User: A tyrosine on a strand near the C-terminus marks the site on my target, crossover junction endodeoxyribonuclease RuvC from Bacillota. How does my 65-residue minibinder meet it?

Target: MFDYYLDLSSTNSGVVLVGEKVIYITSWNFSKFKKKSKIKVEWQIEKMRYISTYINDFIKKYPPKSFTAEGIFIKKEFLASSETLMKVHGMVIEKFINYPIKYIPPANIKKNITGKGNASKELVRQNICKKLNIQGINYDEADALALMLTDKNLSEFQSLEKQIIYLEEKND

Starting binder: SPRRLVLDVELEGYRVRVYEAPDGALFLIEVIFRDARGRVRTRRVRAARRPNDDWLREIAAFLMR

A model of the two together, with the target as the first chain:
Amino acid sequence: MFDYYLDLSSTNSGVVLVGEKVIYITSWNFSKFKKKSKIKVEWQIEKMRYISTYINDFIKKYPPKSFTAEGIFIKKEFLASSETLMKVHGMVIEKFINYPIKYIPPANIKKNITGKGNASKELVRQNICKKLNIQGINYDEADALALMLTDKNLSEFQSLEKQIIYLEEKND
Amino acid sequence: SPRRLVLDVELEGYRVRVYEAPDGALFLIEVIFRDARGRVRTRRVRAARRPNDDWLREIAAFLMR
Repeated sequence: MFDYYLDLSSTNSGVVLVGEKVIYITSWNFSKFKKKSKIKVEWQIEKMRYISTYINDFIKKYPPKSFTAEGIFIKKEFLASSETLMKVHGMVIEKFINYPIKYIPPANIKKNITGKGNASKELVRQNICKKLNIQGINYDEADALALMLTDKNLSEFQSLEKQIIYLEEKND
Repeated sequence: SPRRLVLDVELEGYRVRVYEAPDGALFLIEVIFRDARGRVRTRRVRAARRPNDDWLREIAAFLMR
């Protein structure tokens, strides 16, 4: 059973799984999805089926016990991209409906990790790499780790005796 | 690959090999096992820290899923 920490996206989601002694870092790369229809509602349904199958297969392989995500902030200029992202959040909430679900505001995550509620993605990534003594992570992975550390006590993780694993199963 | 083998053990139902990267900053963990159909499978992950026996048991279980 795994605690899920998700930086959800309709294209590439950062994913952190917490086991007993091991933390697993990966990504859900949805960019392989190819539209078949030019009609908006039709390709959105196609994409949701693709993402749902992807996530169902992953959850079957790695049974969850909780789900935590970064809170959503919607501005007018992001309406088109926000539609698909909202559908992904609704889908994932439904898949985890029988488990504890938590959302943490982005500003709280940034403040906890860097001391600045408006920190850049690179500043967050740099702080995560330093705090965990790791390297070679992308922004989506860093955001998922930031979410995990914020949900957990930072002083607890500064003395963390857990292994950190990078999954390369993208070829699997 | 210029990595150094630092562990090679046969356990019940699987074999584990661990390689250290030249800079010592990363470790490659290789788990070799037979799947339910009797086929030999090899799965690999990178670890940020030198693994110990407890971590390897958990990692092997994860990879053999």

Reply: Every structure and outcome here is a computed prediction, not a measurement. The tyrosine is target Y166. Binder R46 and A48 pair backbone to backbone with target Y166 and I164, while the binder's helix lies across a neighboring patch that includes target K21, V22 and Y24.

User: Binder R65, the last residue, rests against target F2, K61 and Y62. Is binding gained or reduced with R65F?

Reply: Reduced, and sharply, in the prediction. Phenylalanine keeps only target K61, and binder D54 loses its salt bridge to target K21. A rigid ring probably cannot follow this surface as arginine does.

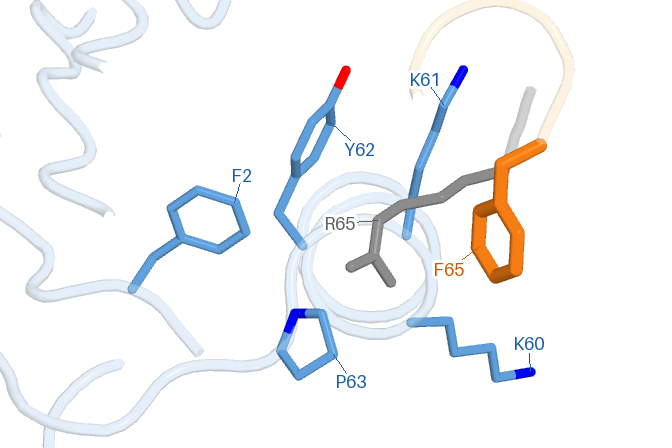
R65F beside target F2, K61 and Y62, with the old side chain gray, the new one orange and target residues blue. Here and below, any dashes link polar atoms that lie close in one sampled model; the text goes by what most predictions agree on, which may be fewer bonds.

User: Binder A47, on the pairing strand, only grazes target Q163 through Y166. Tell me whether A47L affects binding.

Reply: It seems to: predicted binding weakens greatly. No reliable placement of the binder emerges, so there are no new contacts to interpret. Leucine may be too bulky between the two residues that make the backbone pairing.

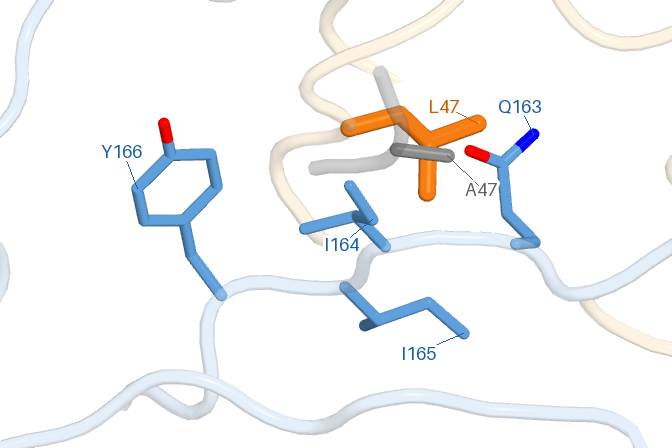
A47L beside target Q163, I164, I165 and Y166.

User: Binder loop residue L26 leans on target Y166, and A47 skims the same strand. What is your verdict on L26W with A47F: a help, a hindrance, or neither?

Reply: A major hindrance, as modelled. W26 finds no lasting contact. F47 lies against target Q163 and I165, but binder R49 loses its backbone hydrogen bond to Q163. Crowding at the strand is plausible, though neither mutation can be blamed alone.

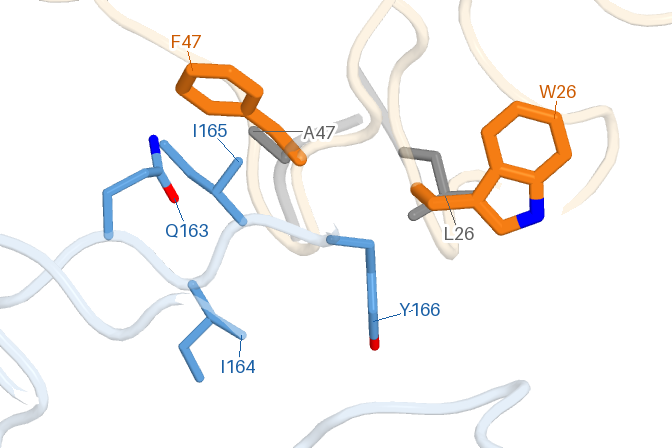
L26W and A47F with target Q163 through Y166.

User: Binder F62, on the helix, nestles among target F2, L17, Y24, Y62 and L167, while R65 meets target F2, K61 and Y62. Up, down, or flat: binding after F62Y with R65Q?

Reply: Down, by prediction. The new tyrosine retains only target F2, and Q65 hardly reaches target K61. A hydroxyl may suit the greasy pocket poorly, and glutamine is shorter than arginine, but this mutant does not separate the two effects.

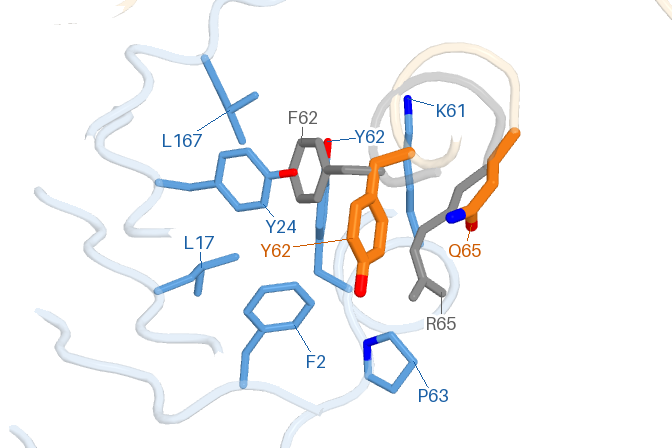
F62Y and R65Q with target F2, L17, Y24, K61, Y62 and L167.

User: Binder A25, in a loop, just brushes target Q135. Sort A25K into one of three bins: stronger binder, weaker binder, or no change.

Reply: Stronger binder, the prediction says, so this mutant replaces the starting design as the running best. Lysine still only brushes Q135, and binder R46 loses its salt bridge to target E168. The contacts do not explain the gain.

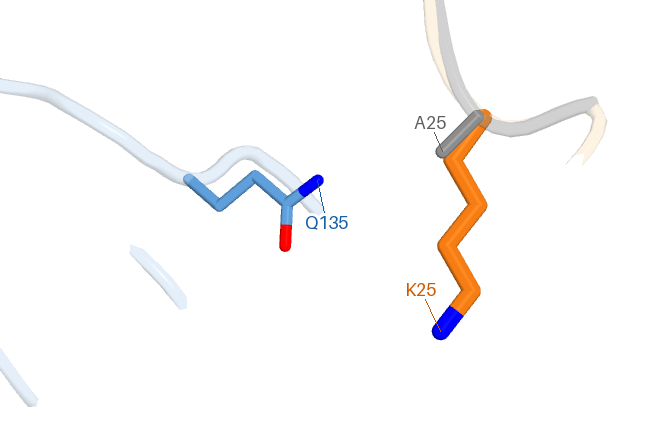
A25K beside target Q135.

User: Binder A47 makes only glancing contact with target Q163 through Y166. Is binding gained or reduced with A47Q?

Reply: Greatly reduced, as computed. As with leucine, the binder has no dependable docked position. A polar and a greasy side chain fare alike, which suggests that size is the trouble.

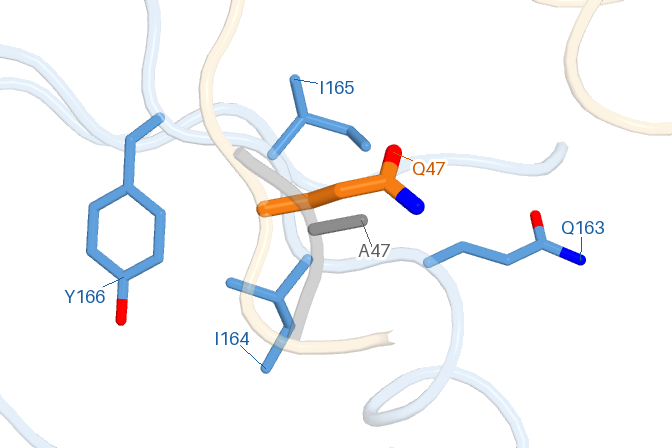
A47Q beside target Q163 through Y166.

User: In the running best, K25 grazes target Q135, and helix residue W55 lies against target K162 and Q163. Tell me whether K25R with W55V affects binding.

Reply: It seems to: predicted binding improves, and both mutations join the running best. R25 now rests against Q135 and hydrogen-bonds to it, while V55 keeps only Q163. Arginine's reach may supply the gain, or the large tryptophan may have fitted awkwardly; the credit cannot be assigned.

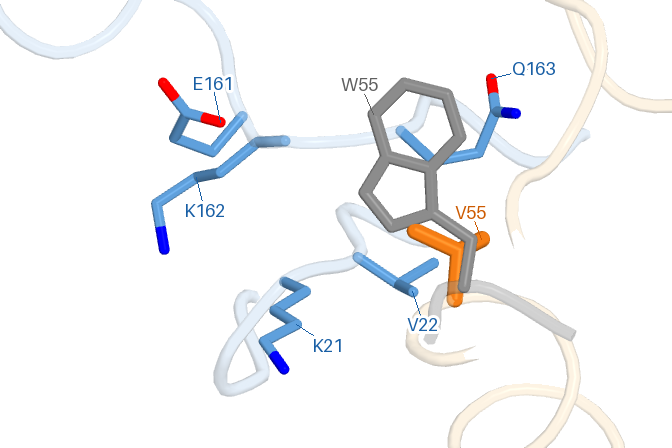
W55V with target K21, V22, E161, K162 and Q163.

User: Binder D54, on the helix, touches target K21 and forms a salt bridge with it. Is D54G a help, a hindrance, or neither?

Reply: Neither, really, in the prediction, so the running best keeps D54. Glycine gives up the bridge and nearly all contact with K21. That charge pair probably adds little, as is common where water competes for both partners.

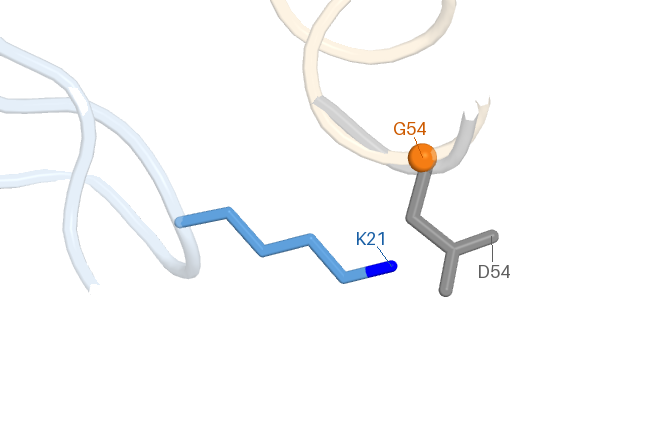
D54G beside target K21.

User: Binder A48, just past the strand, pairs with the backbone of target I164 and sits against I164 and Y166. Up, down, or flat after A48V?

Reply: Predicted binding is far down. Valine keeps those contacts and adds target I134, but binder L26 leaves target Y166, and binder R49 loses its hydrogen bond to the backbone of target L132. The branched side chain seems to fit only by displacing its neighbors.

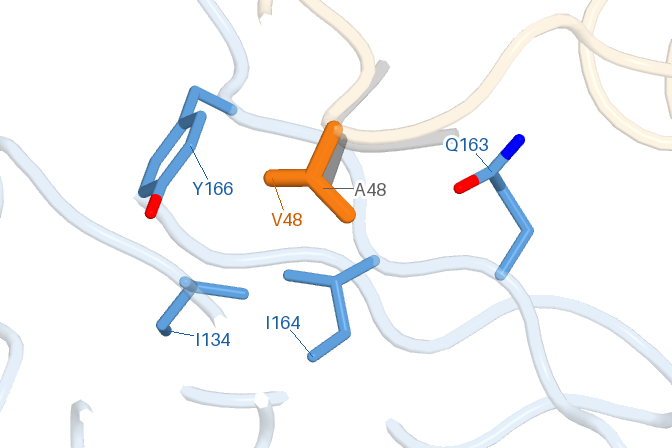
A48V with target I134, Q163, I164 and Y166.

User: Binder D54 pairs with target K21. A helical turn along, E58 lies against target E20, K21 and V22 and hydrogen-bonds to their backbone, despite E20's like charge. Sort D54S with E58M: stronger, weaker, or no change.

Reply: Weaker, as modelled. S54 hydrogen-bonds to K21, and M58 touches K21 and V22 but makes none of the backbone bonds. Since glycine is tolerated at 54, losing the carboxylate at 58 is the likelier cause, though the mutations are not tested apart.

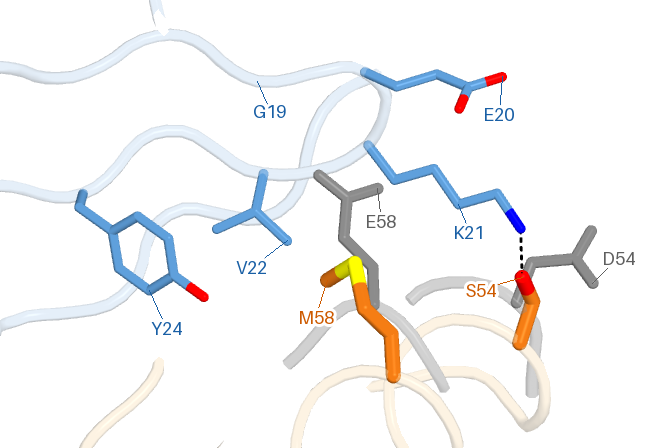
D54S and E58M with target E20, K21 and V22.

User: Binder V55 contacts only target Q163. Is binding gained or reduced with V55Q?

Reply: Gained, by prediction, and Q55 enters the running best. Glutamine lies against target V22 and Q163, and hydrogen-bonds to Q163 and the backbone of target E161. Its amide probably satisfies polar groups that valine cannot, without tryptophan's bulk.

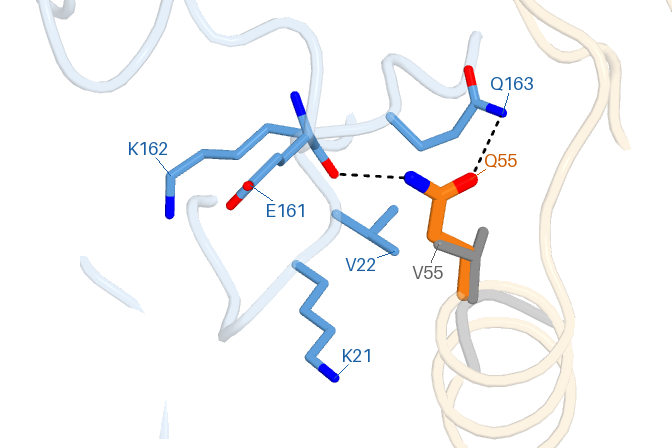
V55Q with target V22, E161 and Q163.

User: Binder E58 holds the backbone of target E20, K21 and V22. Tell me whether E58N affects binding.

Reply: It seems to: modelled binding weakens severely. Asparagine makes no lasting target contact, and binder D54 and Q55 slip off target K21 and V22, respectively. Shorter and uncharged, it apparently cannot replace a carboxylate that anchors this part of the helix.

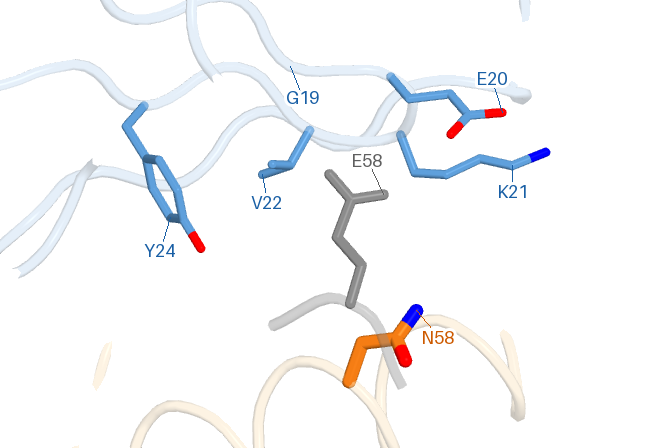
E58N with target E20, K21 and V22.

User: Binder F62 fills the pocket of target F2, L17, Y24, Y62 and L167. What is your verdict on F62Y alone?

Reply: A hindrance to predicted binding. The tyrosine hydrogen-bonds to the backbone of target M1 and keeps target F2 and Y62, but leaves L17, Y24 and L167. The hydroxyl likely draws the ring out of its hydrophobic seat, a cost the new bond does not repay.

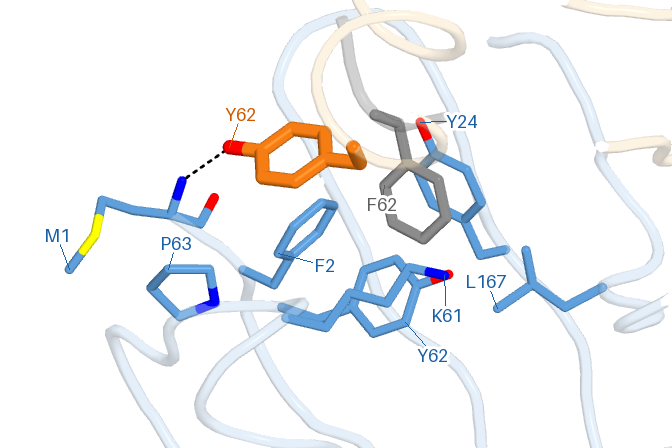
F62Y with target M1, F2, Y24, Y62 and L167.

User: Binder I59, on the helix, sits against target V22 and I165. Up, down, or flat after I59V?

Reply: Flat, as computed, so I59 stays. Valine reaches both of the same partners, suggesting that a slightly smaller branched hydrophobe is enough here.

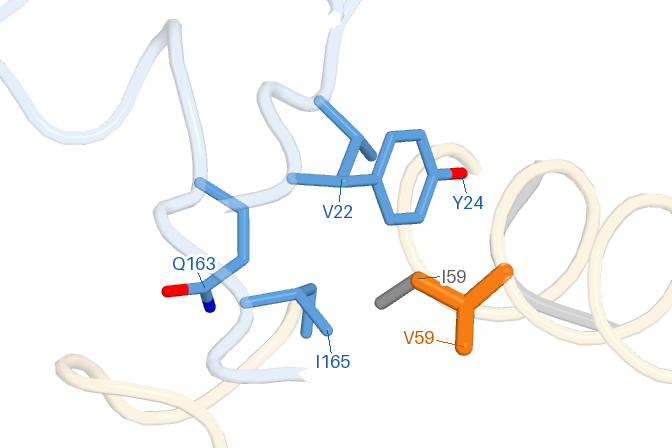
I59V with target V22, Y24, Q163 and I165.

User: Binder E12 is in a loop with no consistent target contact. Which bin for E12P: stronger, weaker, or no change?

Reply: No change is predicted, and E12 stays. Proline does not engage the target either, and the loop presumably absorbs its stiffness without disturbing the interface.

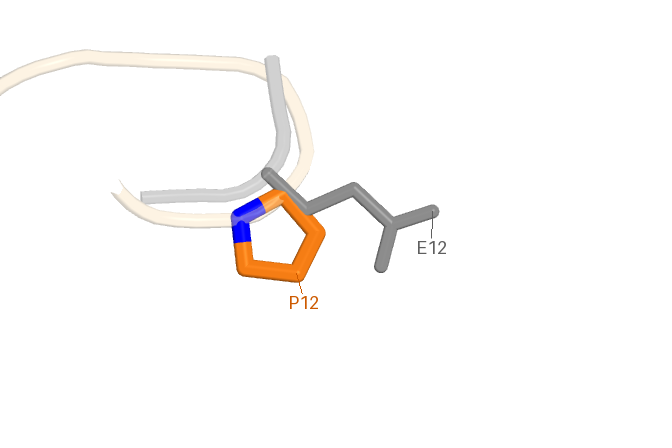
E12P, with no target residue near enough to be drawn.

User: Binder R65 lies along target F2, K61 and Y62. Is binding gained or reduced with R65D?

Reply: Heavily reduced, in the prediction. Aspartate scarcely meets K61 despite their opposite charges, and binder E58 loses its bond to the backbone of target V22. Arginine's long contact surface appears to matter more than charge matching.

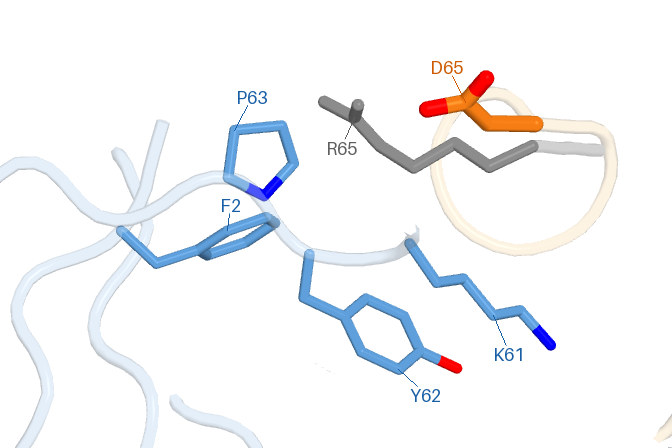
R65D with target F2, K61, Y62 and P63.

User: In the running best, A47 rests against target Q163. Tell me whether A47S affects binding.

Reply: It doesn't appear to, as modelled, so A47 stays. Serine keeps the Q163 contact. Set beside leucine, glutamine and phenylalanine, this suggests that the position accepts some polarity provided the side chain is small.

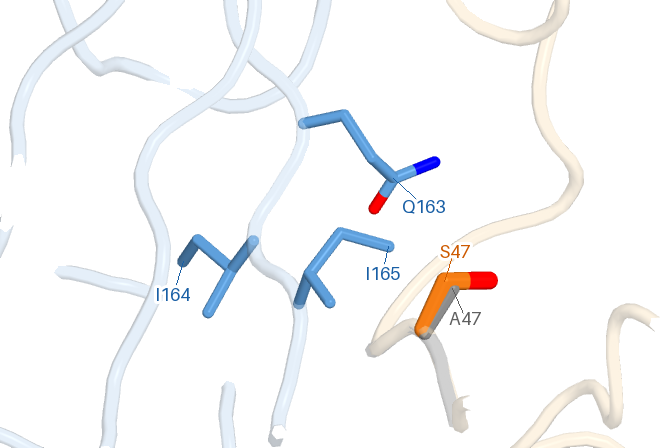
A47S beside target Q163, I164 and I165.

User: Binder E58 bonds to the backbone of target E20 through V22, and R65 contacts target F2, K61 and Y62. Is E58K with R65K a help, a hindrance, or neither?

Reply: A large hindrance, by prediction. K58 only skims target K21, and K65 has no stable partner. Lysine cannot accept hydrogen bonds from backbone amides as glutamate does, and it lacks arginine's flat guanidinium group, so either mutation or both could be responsible.

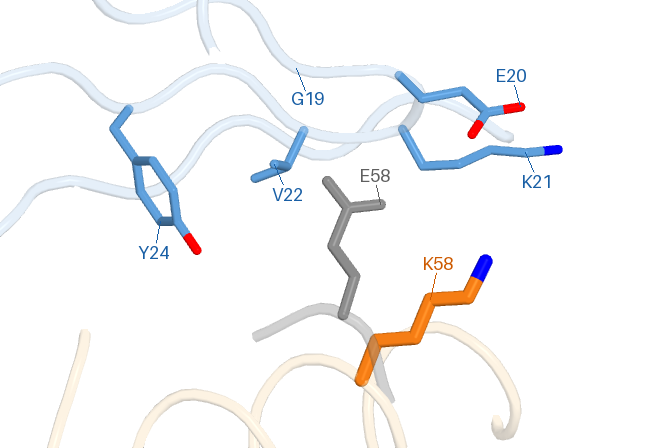
E58K with target E20, K21 and V22.

User: Which design is best overall?

Reply: The one carrying A25R and W55Q relative to the start. It is predicted to bind far better than the starting design, with a confidently modelled interface.

Final binder: SPRRLVLDVELEGYRVRVYEAPDGRLFLIEVIFRDARGRVRTRRVRAARRPNDDQLREIAAFLMR

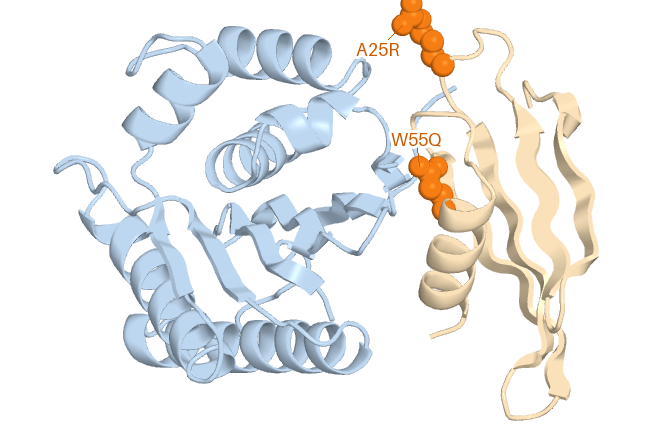
The whole final complex, with the target pale blue, the binder pale orange and the side chains changed by A25R and W55Q as orange spheres.

User: What does this target want from a binder?

Reply: The predictions favor backbone pairing from binder positions 46 and 48 to target Y166 and I164, with small side chains close by: alanine or serine at 47, and alanine at 48. On the helix, they favor glutamate at 58 for the backbone of target E20 through V22, isoleucine or valine at 59, and phenylalanine at 62 for the hydrophobic pocket. Arginine at 65 covers target F2, K61 and Y62.

Around that core, they favor long polar side chains: glutamine at 55 for target E161 and Q163, and probably arginine at 25 for target Q135. Binder positions 12 and 54 look tolerant. The predictions argue against bulk at 47 or 48, a hydroxyl on the ring at 62, and replacing E58 or R65, even where a nearby like charge makes the swap look attractive.